Side-chain recognition between a nanobody and ribosome-binding factor A

The starting design was a nanobody modelled against ribosome-binding factor A from the Parcubacteria group, which it met mainly through its CDR2 and CDR3 loops. All structures and outcomes here were computed by a predictive model, and none was confirmed by experiment. Residues are numbered sequentially along each chain, not by an antibody convention.

Target sequence: MPHTDRRTKVAMLLKELAATFIQQEANANPLITVTNVNISPDLSQATIFFTTIPDGREGDALIFLKRNATNLRNYLKKKMRIKAIPHLEFMVDAGERHRQHMDELVHEIEEKKKE

Starting nanobody: QWQLVESGGGLVQAGGSLRLSCTASGFTFPIKAMGWYRQTAGNEREWVAFISNSGNPDYADSVKGRFTISRDNAKNTVYLQMNSLKPEDTAVYYCAAVAYVNFQYRKYWGQGTPVTVSS

Here is the predicted structure of the unmutated complex.
Amino acid sequence: MPHTDRRTKVAMLLKELAATFIQQEANANPLITVTNVNISPDLSQATIFFTTIPDGREGDALIFLKRNATNLRNYLKKKMRIKAIPHLEFMVDAGERHRQHMDELVHEIEEKKKE
Amino acid sequence: QWQLVESGGGLVQAGGSLRLSCTASGFTFPIKAMGWYRQTAGNEREWVAFISNSGNPDYADSVKGRFTISRDNAKNTVYLQMNSLKPEDTAVYYCAAVAYVNFQYRKYWGQGTPVTVSS
Repeated sequence: MPHTDRRTKVAMLLKELAATFIQQEANANPLITVTNVNISPDLSQATIFFTTIPDGREGDALIFLKRNATNLRNYLKKKMRIKAIPHLEFMVDAGERHRQHMDELVHEIEEKKKE
Repeated sequence: QWQLVESGGGLVQAGGSLRLSCTASGFTFPIKAMGWYRQTAGNEREWVAFISNSGNPDYADSVKGRFTISRDNAKNTVYLQMNSLKPEDTAVYYCAAVAYVNFQYRKYWGQGTPVTVSS
């Protein structure tokens, strides 16, 4: 098994907790998926990457995330056993958005083959 | 295993109506929303309407007031009542289910049902 350093472990936990917070607090319009979390080497800053369902609603999602950033930090403080929660930033995951588009094209091709 | 089975598509004159249905079965993860997308040749798949598992509907601007989405939880079925149809509504309509899997929302697609609206 590869060894996972502290930064990677914190990022994985932060990803899961952010996703859980959003699932509990968002109104499902749009549905928001946390796809990745990058944490700075000194653990002072975290970037939370996201996509939406339906796609194209990333602007609405960003408004929700920014409005709820303090509540998310408080949730993370309660759930993560670390002294300082990184400063949170939110970014659209353009790579995952492209991957989702490719999955739709593959599905379309597969359905045409059945015709 | 899992299936999404659509029905109700076809040919209709402008101003007419169609009702699409989609039944979900065999999902092992919670479905959080179901709805409809549509696609025309050469274009990306376009969201039309969703309804959450609590019954809250939402619609794309292009169909508000003309389309109504509803859900029968006992049958795991969603319906799209399409009224006042226009030629611009011609597309393949895809049922979508959104499940929460391993901390992520994932979309699952039906086979599609063609809708043609003639002038």

In CDR3, Tyr100 and Phe103 rested on the target's helical residues Gln23 and Glu16, respectively, while Val98, Gln104, Tyr105 and Lys107 covered the target's strand residues Leu31, Ile32, Thr33 and Ile53. In CDR2, Phe50 lay against target Ile53 and Pro54, and Asp58 touched target Asn29 and formed a salt bridge with target Arg57. From the framework, Trp47 met target Pro54 and Trp109 met target Glu104.

The first candidate carried Tyr100Trp in CDR3, and predicted affinity rose. Tyrosine had rested only on target Gln23, whereas tryptophan also reached Ala19, a turn away along the helix. The broader ring probably buried more of that surface. This candidate became the incumbent, the design on which further mutations were made and against which they were judged.

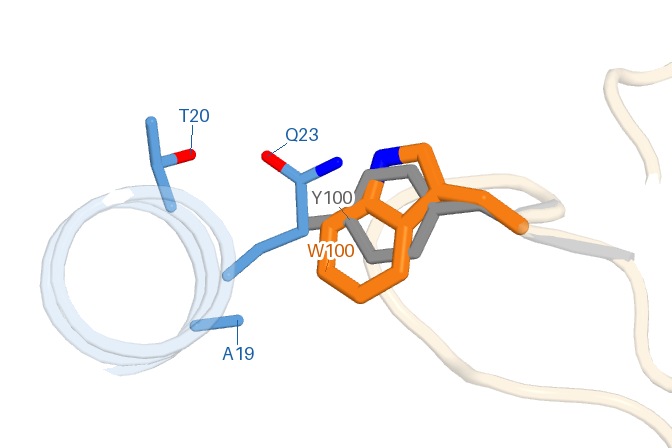
Tyr100Trp is shown beside target Ala19, Thr20 and Gln23, with the old side chain in gray, the new one in orange and target residues in blue. These views use one predicted model apiece and draw its polar contacts as dashes; a bond that most other predictions lack is treated as absent in the text.

Phe103Leu and Tyr105Arg, made together in CDR3, left the nanobody far less likely to bind, by the model. In the incumbent, Phe103 lay on target Glu16 and Tyr105 on target Leu31, Ile32 and Thr33. Without these rings the nanobody could not be placed reliably, and the loss could not be assigned to either mutation.

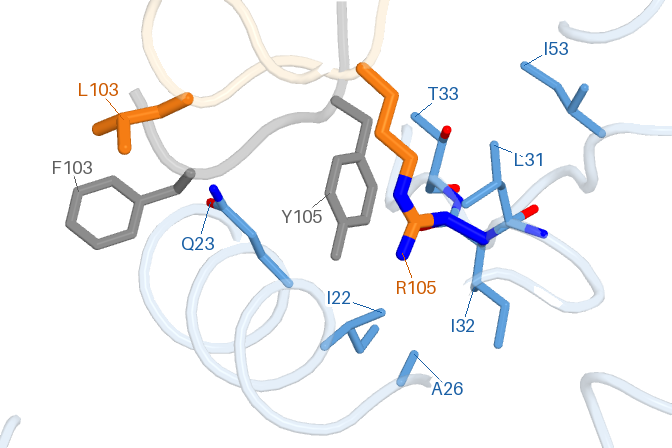
Tyr105Arg and Phe103Leu are shown with target residues including Gln23, Leu31, Ile32 and Thr33.

Tyr105Ser was predicted to weaken binding. Serine only grazed target Thr33 and Ile53, and the neighbouring Gln104 lost its hold on target Thr33. New contacts from binder Lys32 and Arg45 did not compensate, which suggested that a small polar group left the hydrophobic strand poorly covered.

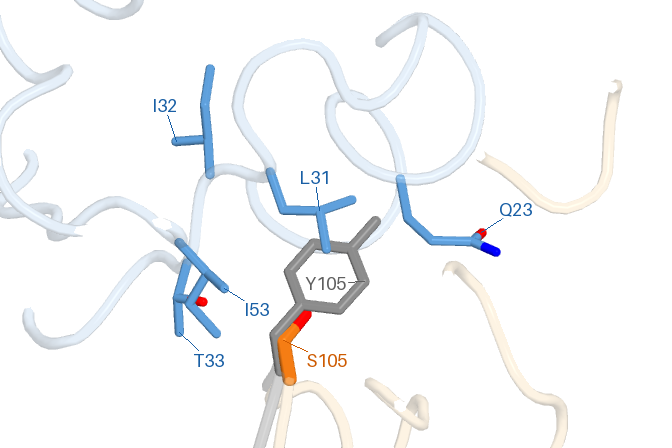
Tyr105Ser is shown with target Gln23, Leu31, Ile32, Thr33 and Ile53.

With Phe103Asn, predicted affinity fell sharply. The phenyl ring had lain against target Glu16, but asparagine found no lasting partner. Binder Trp100 also parted from target Ala19, and Gln104 from target Thr33, so the ring may have helped to seat the surrounding loop.

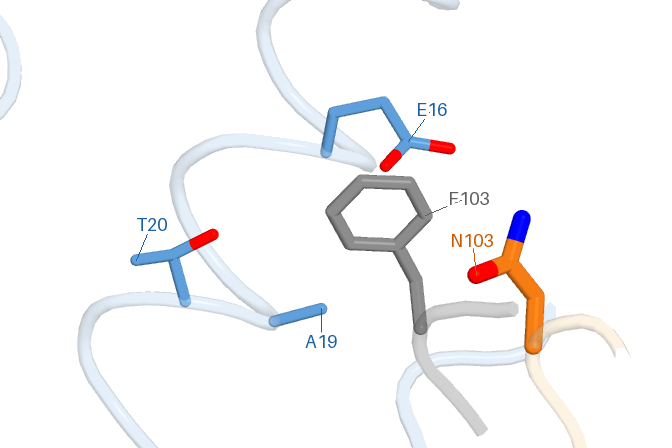
Phe103Asn is shown with target Glu16, Ala19 and Thr20.

The next candidate combined Phe50Leu in CDR2 with Tyr105Trp and was less likely to bind, by the model. Leucine merely brushed target Ile53 and Pro54, and binder Asp58 left target Asn29. Tryptophan stayed on target Leu31 and Ile32, hydrogen bonding to the backbone of Ile32 and, through its own backbone, to Thr33. Looser packing at position 50 was a plausible cause, but neither mutation was tested alone.

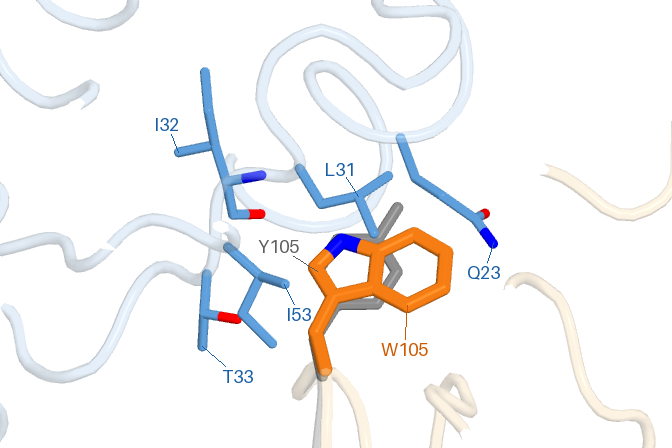
Tyr105Trp is shown with target Gln23, Leu31, Ile32, Thr33 and Ile53.

Tyr105Val was predicted to weaken binding greatly, and no dependable arrangement of the complex emerged. Although hydrophobic, the short, branched valine presumably could not span target Leu31, Ile32 and Thr33 as the ring had.

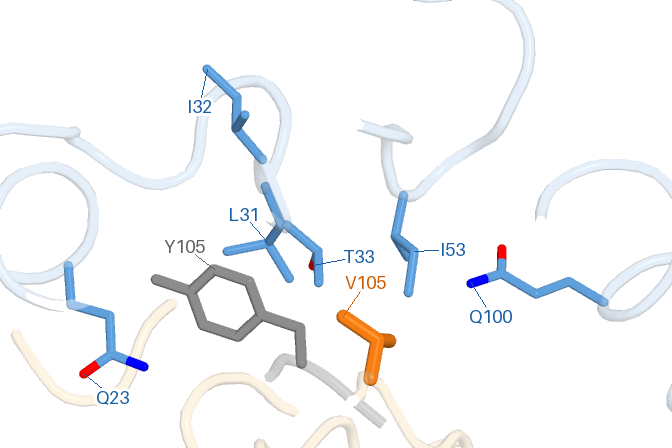
Tyr105Val is shown with target residues including Leu31, Ile32, Thr33 and Ile53.

Asp58Thr in CDR2 raised predicted affinity. Threonine kept the contact with target Asn29 but gave up the salt bridge to Arg57, while the binder's framework Arg45 settled against target Glu104 and hydrogen bonded to its backbone. An exposed salt bridge may not repay the cost of stripping water from a carboxylate, so a neutral residue may have suited this loop better. The new incumbent carried Trp100 and Thr58.

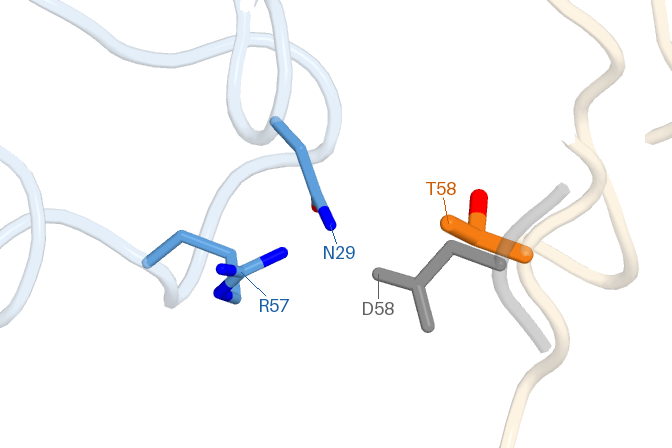
Asp58Thr is shown with target Asn29 and Arg57.

Trp100Tyr restored the original CDR3 residue, and predicted affinity fell. Tyrosine held target Gln23 but not Ala19, mirroring the first candidate, and binder Arg45 lost its hydrogen bond to target Glu104.

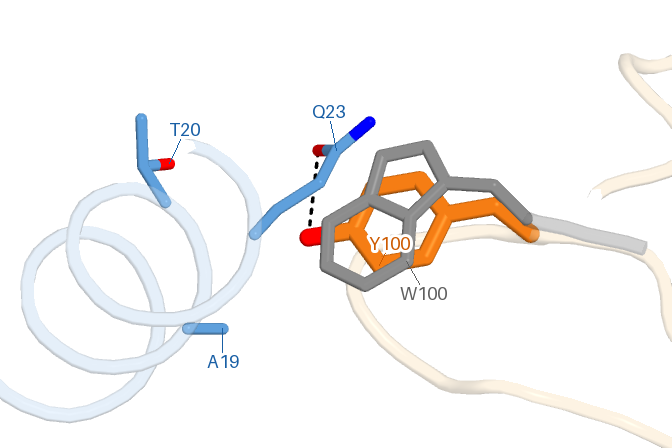
Trp100Tyr is shown with target Ala19, Thr20 and Gln23.

Trp100Phe made binding less likely, by the model. Phenylalanine still touched target Ala19 and Gln23, so its partners did not explain the decline. Its smaller surface may have mattered, as may the loss of the hydrogen bond from binder Arg45 to target Glu104.

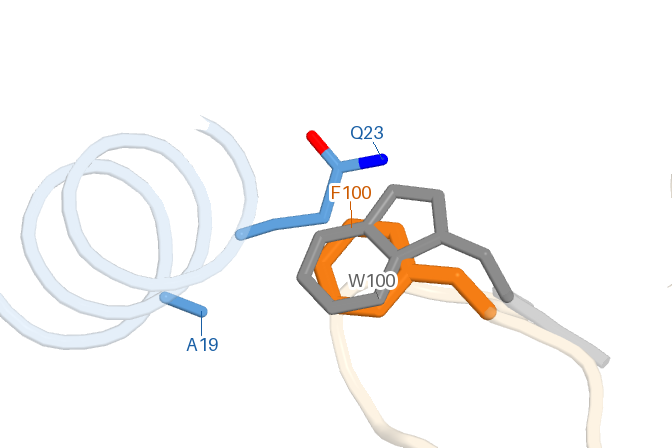
Trp100Phe is shown with target Ala19 and Gln23.

Thr58Gln left predicted affinity essentially unchanged. Glutamine stayed on target Asn29 and added hydrogen bonds to target Arg57 and the backbone of Ala28. These perhaps only replaced bonds to water, and the incumbent kept threonine.

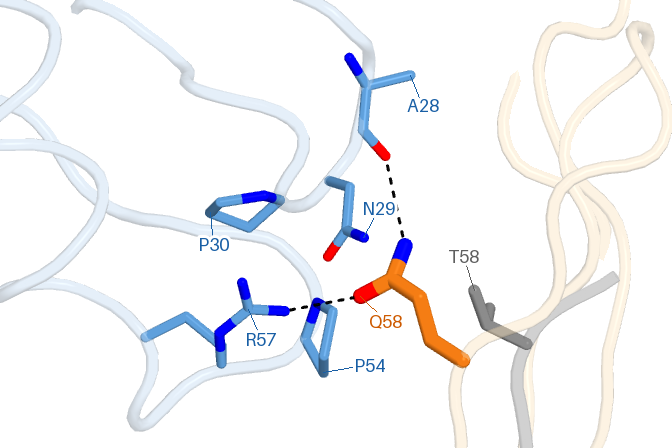
Thr58Gln is shown with target residues including Ala28, Asn29 and Arg57.

Gly26Lys and Ala33Val, both in CDR1, were together predicted to strengthen binding. Position 26 made no persistent target contact before or after, whereas valine sat against target Leu31, which alanine had scarcely reached. Binder Arg45 lost its contacts with target Glu104 and His107. Better hydrophobic filling at position 33 was a reasonable inference, though no candidate separated the mutations. Both passed into the incumbent.

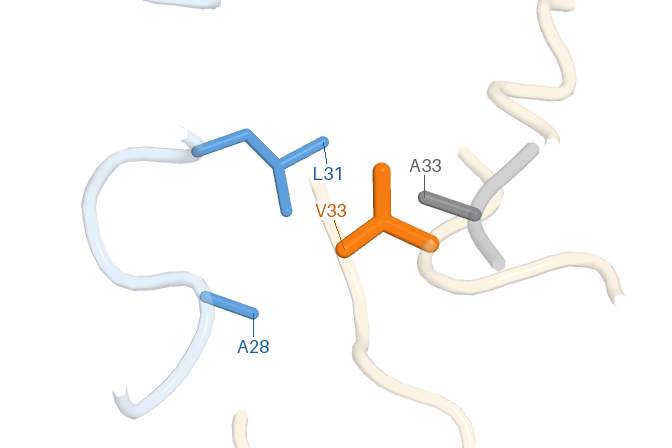
Ala33Val is shown with target Ala28 and Leu31.

Trp100Leu brought a steep fall in predicted affinity. Tryptophan now spanned target Ala19, Thr20 and Gln23, of which leucine kept only Gln23, and binder Phe103 came away from target Glu16. A new salt bridge from binder Arg45 to target Glu108 did not offset what appeared to be a looser grip on the helix.

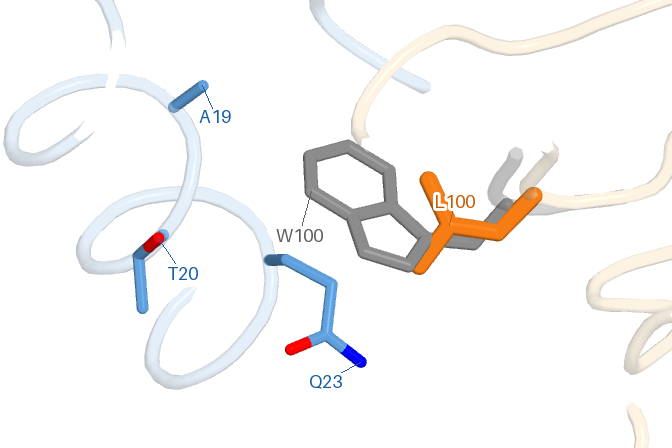
Trp100Leu is shown with target Ala19, Thr20 and Gln23.

A candidate pairing Val98Met with Trp100Tyr in CDR3 was far less likely to bind, by the model. Methionine met target Leu31 and Ile53 as valine had. Tyrosine touched target Gln23 and hydrogen bonded to the backbone of Ala19 but lost Thr20, and binder Tyr105 slipped off target Ile32. The longer methionine may have crowded the strand patch, although its share of the loss was not isolated.

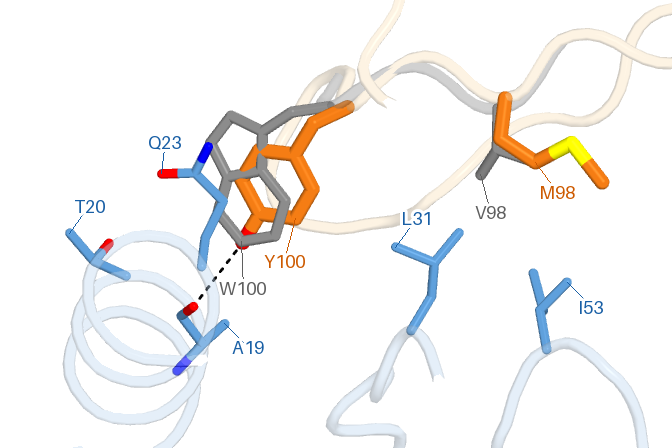
Trp100Tyr and Val98Met are shown with target Ala19, Thr20, Gln23, Leu31 and Ile53.

Val33Phe in CDR1 with Phe103Ser in CDR3 was predicted to weaken binding severely. The new ring reached target Ala28 as well as Leu31, but serine only skimmed target Glu16, Ala19 and Val34. Added contacts with target His107 and Thr33 did not rescue the design. The result echoed Phe103Asn, though harm from the bulk at position 33 could not be excluded.

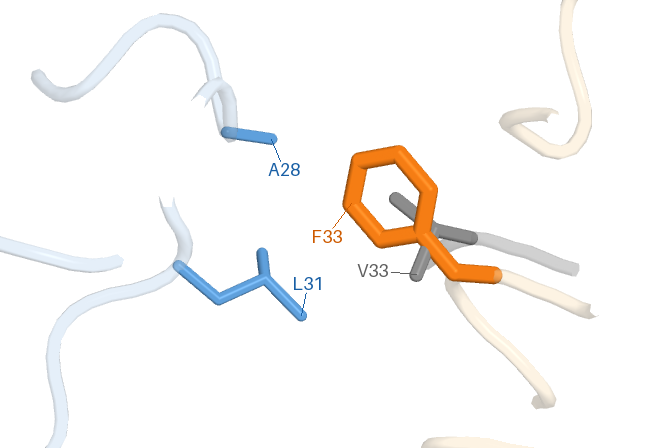
Val33Phe is shown with target Ala28 and Leu31.

Predicted affinity dropped a long way with Trp100Thr. Threonine kept no stable contact with the target and was apparently too short to reach the helix. Binder Tyr105 gained a contact with target Ile53, which did not make up the difference.

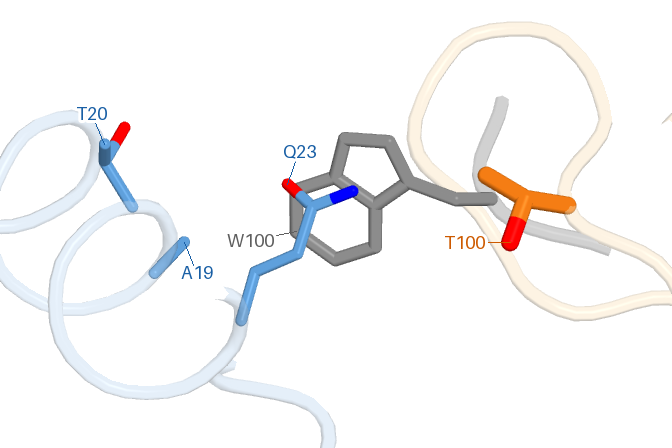
Trp100Thr is shown with target Ala19, Thr20 and Gln23.

Trp100Phe, now alongside the CDR1 mutations, left the nanobody about as likely to bind, by the model. Phenylalanine covered target Ala19 and Gln23 but not Thr20, and binder Lys32 gained a hydrogen bond to the backbone of target Gln23. That bond may explain why a previously costly exchange was tolerated here. The incumbent retained tryptophan.

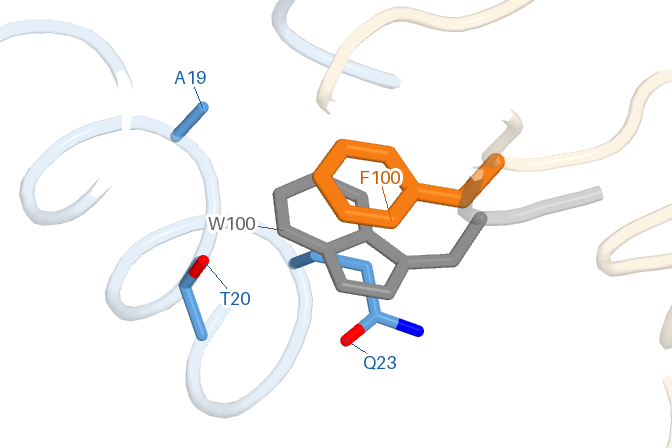
Trp100Phe is shown with target Ala19, Thr20 and Gln23.

Trp100Tyr on the same incumbent lowered predicted affinity. Tyrosine rested on target Gln23 and gave up Ala19 and Thr20. Since phenylalanine had reached Ala19, the hydroxyl may have kept the ring from settling there.

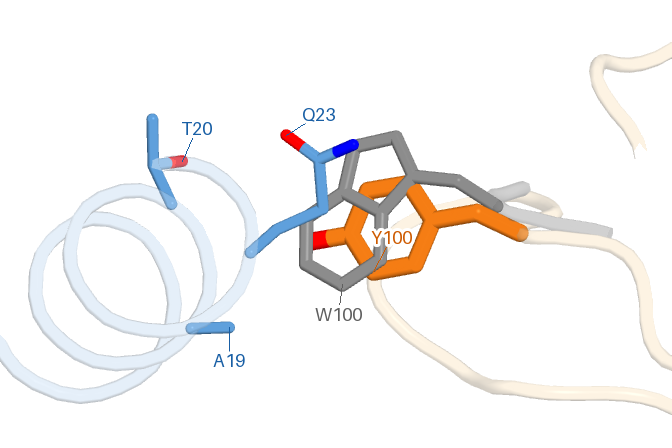
Trp100Tyr is shown with target Ala19, Thr20 and Gln23.

The best design overall carried Gly26Lys, Ala33Val, Asp58Thr and Tyr100Trp. By the model, it was far more likely to bind than the starting nanobody, and its interface was predicted with confidence.

Final nanobody: QWQLVESGGGLVQAGGSLRLSCTASKFTFPIKVMGWYRQTAGNEREWVAFISNSGNPTYADSVKGRFTISRDNAKNTVYLQMNSLKPEDTAVYYCAAVAWVNFQYRKYWGQGTPVTVSS

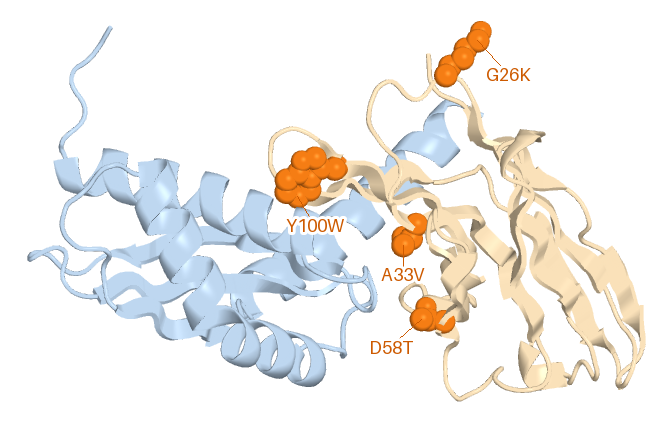
The whole final complex is shown with the target in pale blue, the binder in pale orange and the side chains that differ from the start as orange spheres.

Against this target, the predictions favored an aromatic CDR3 covering both helix and strand. Binder position 100 was best served by tryptophan across target Ala19, Thr20 and Gln23; phenylalanine matched it in only one background, tyrosine fell short, and leucine and threonine fell far short. The predictions also favored keeping Phe103 on target Glu16 and Tyr105 on target Gln23, Leu31 and Ile32.

Around that core, the preferred design placed valines at positions 33 and 98 against target Leu31, and Phe50 against target Ile53 and Pro54, although these positions were varied only in paired mutations. At position 58, beside target Asn29, neutral threonine or glutamine was favored over aspartate. The changes to avoid, by the model, were replacing the CDR3 rings with small or non-aromatic side chains and relying on added hydrogen bonds or peripheral salt bridges to repay lost packing.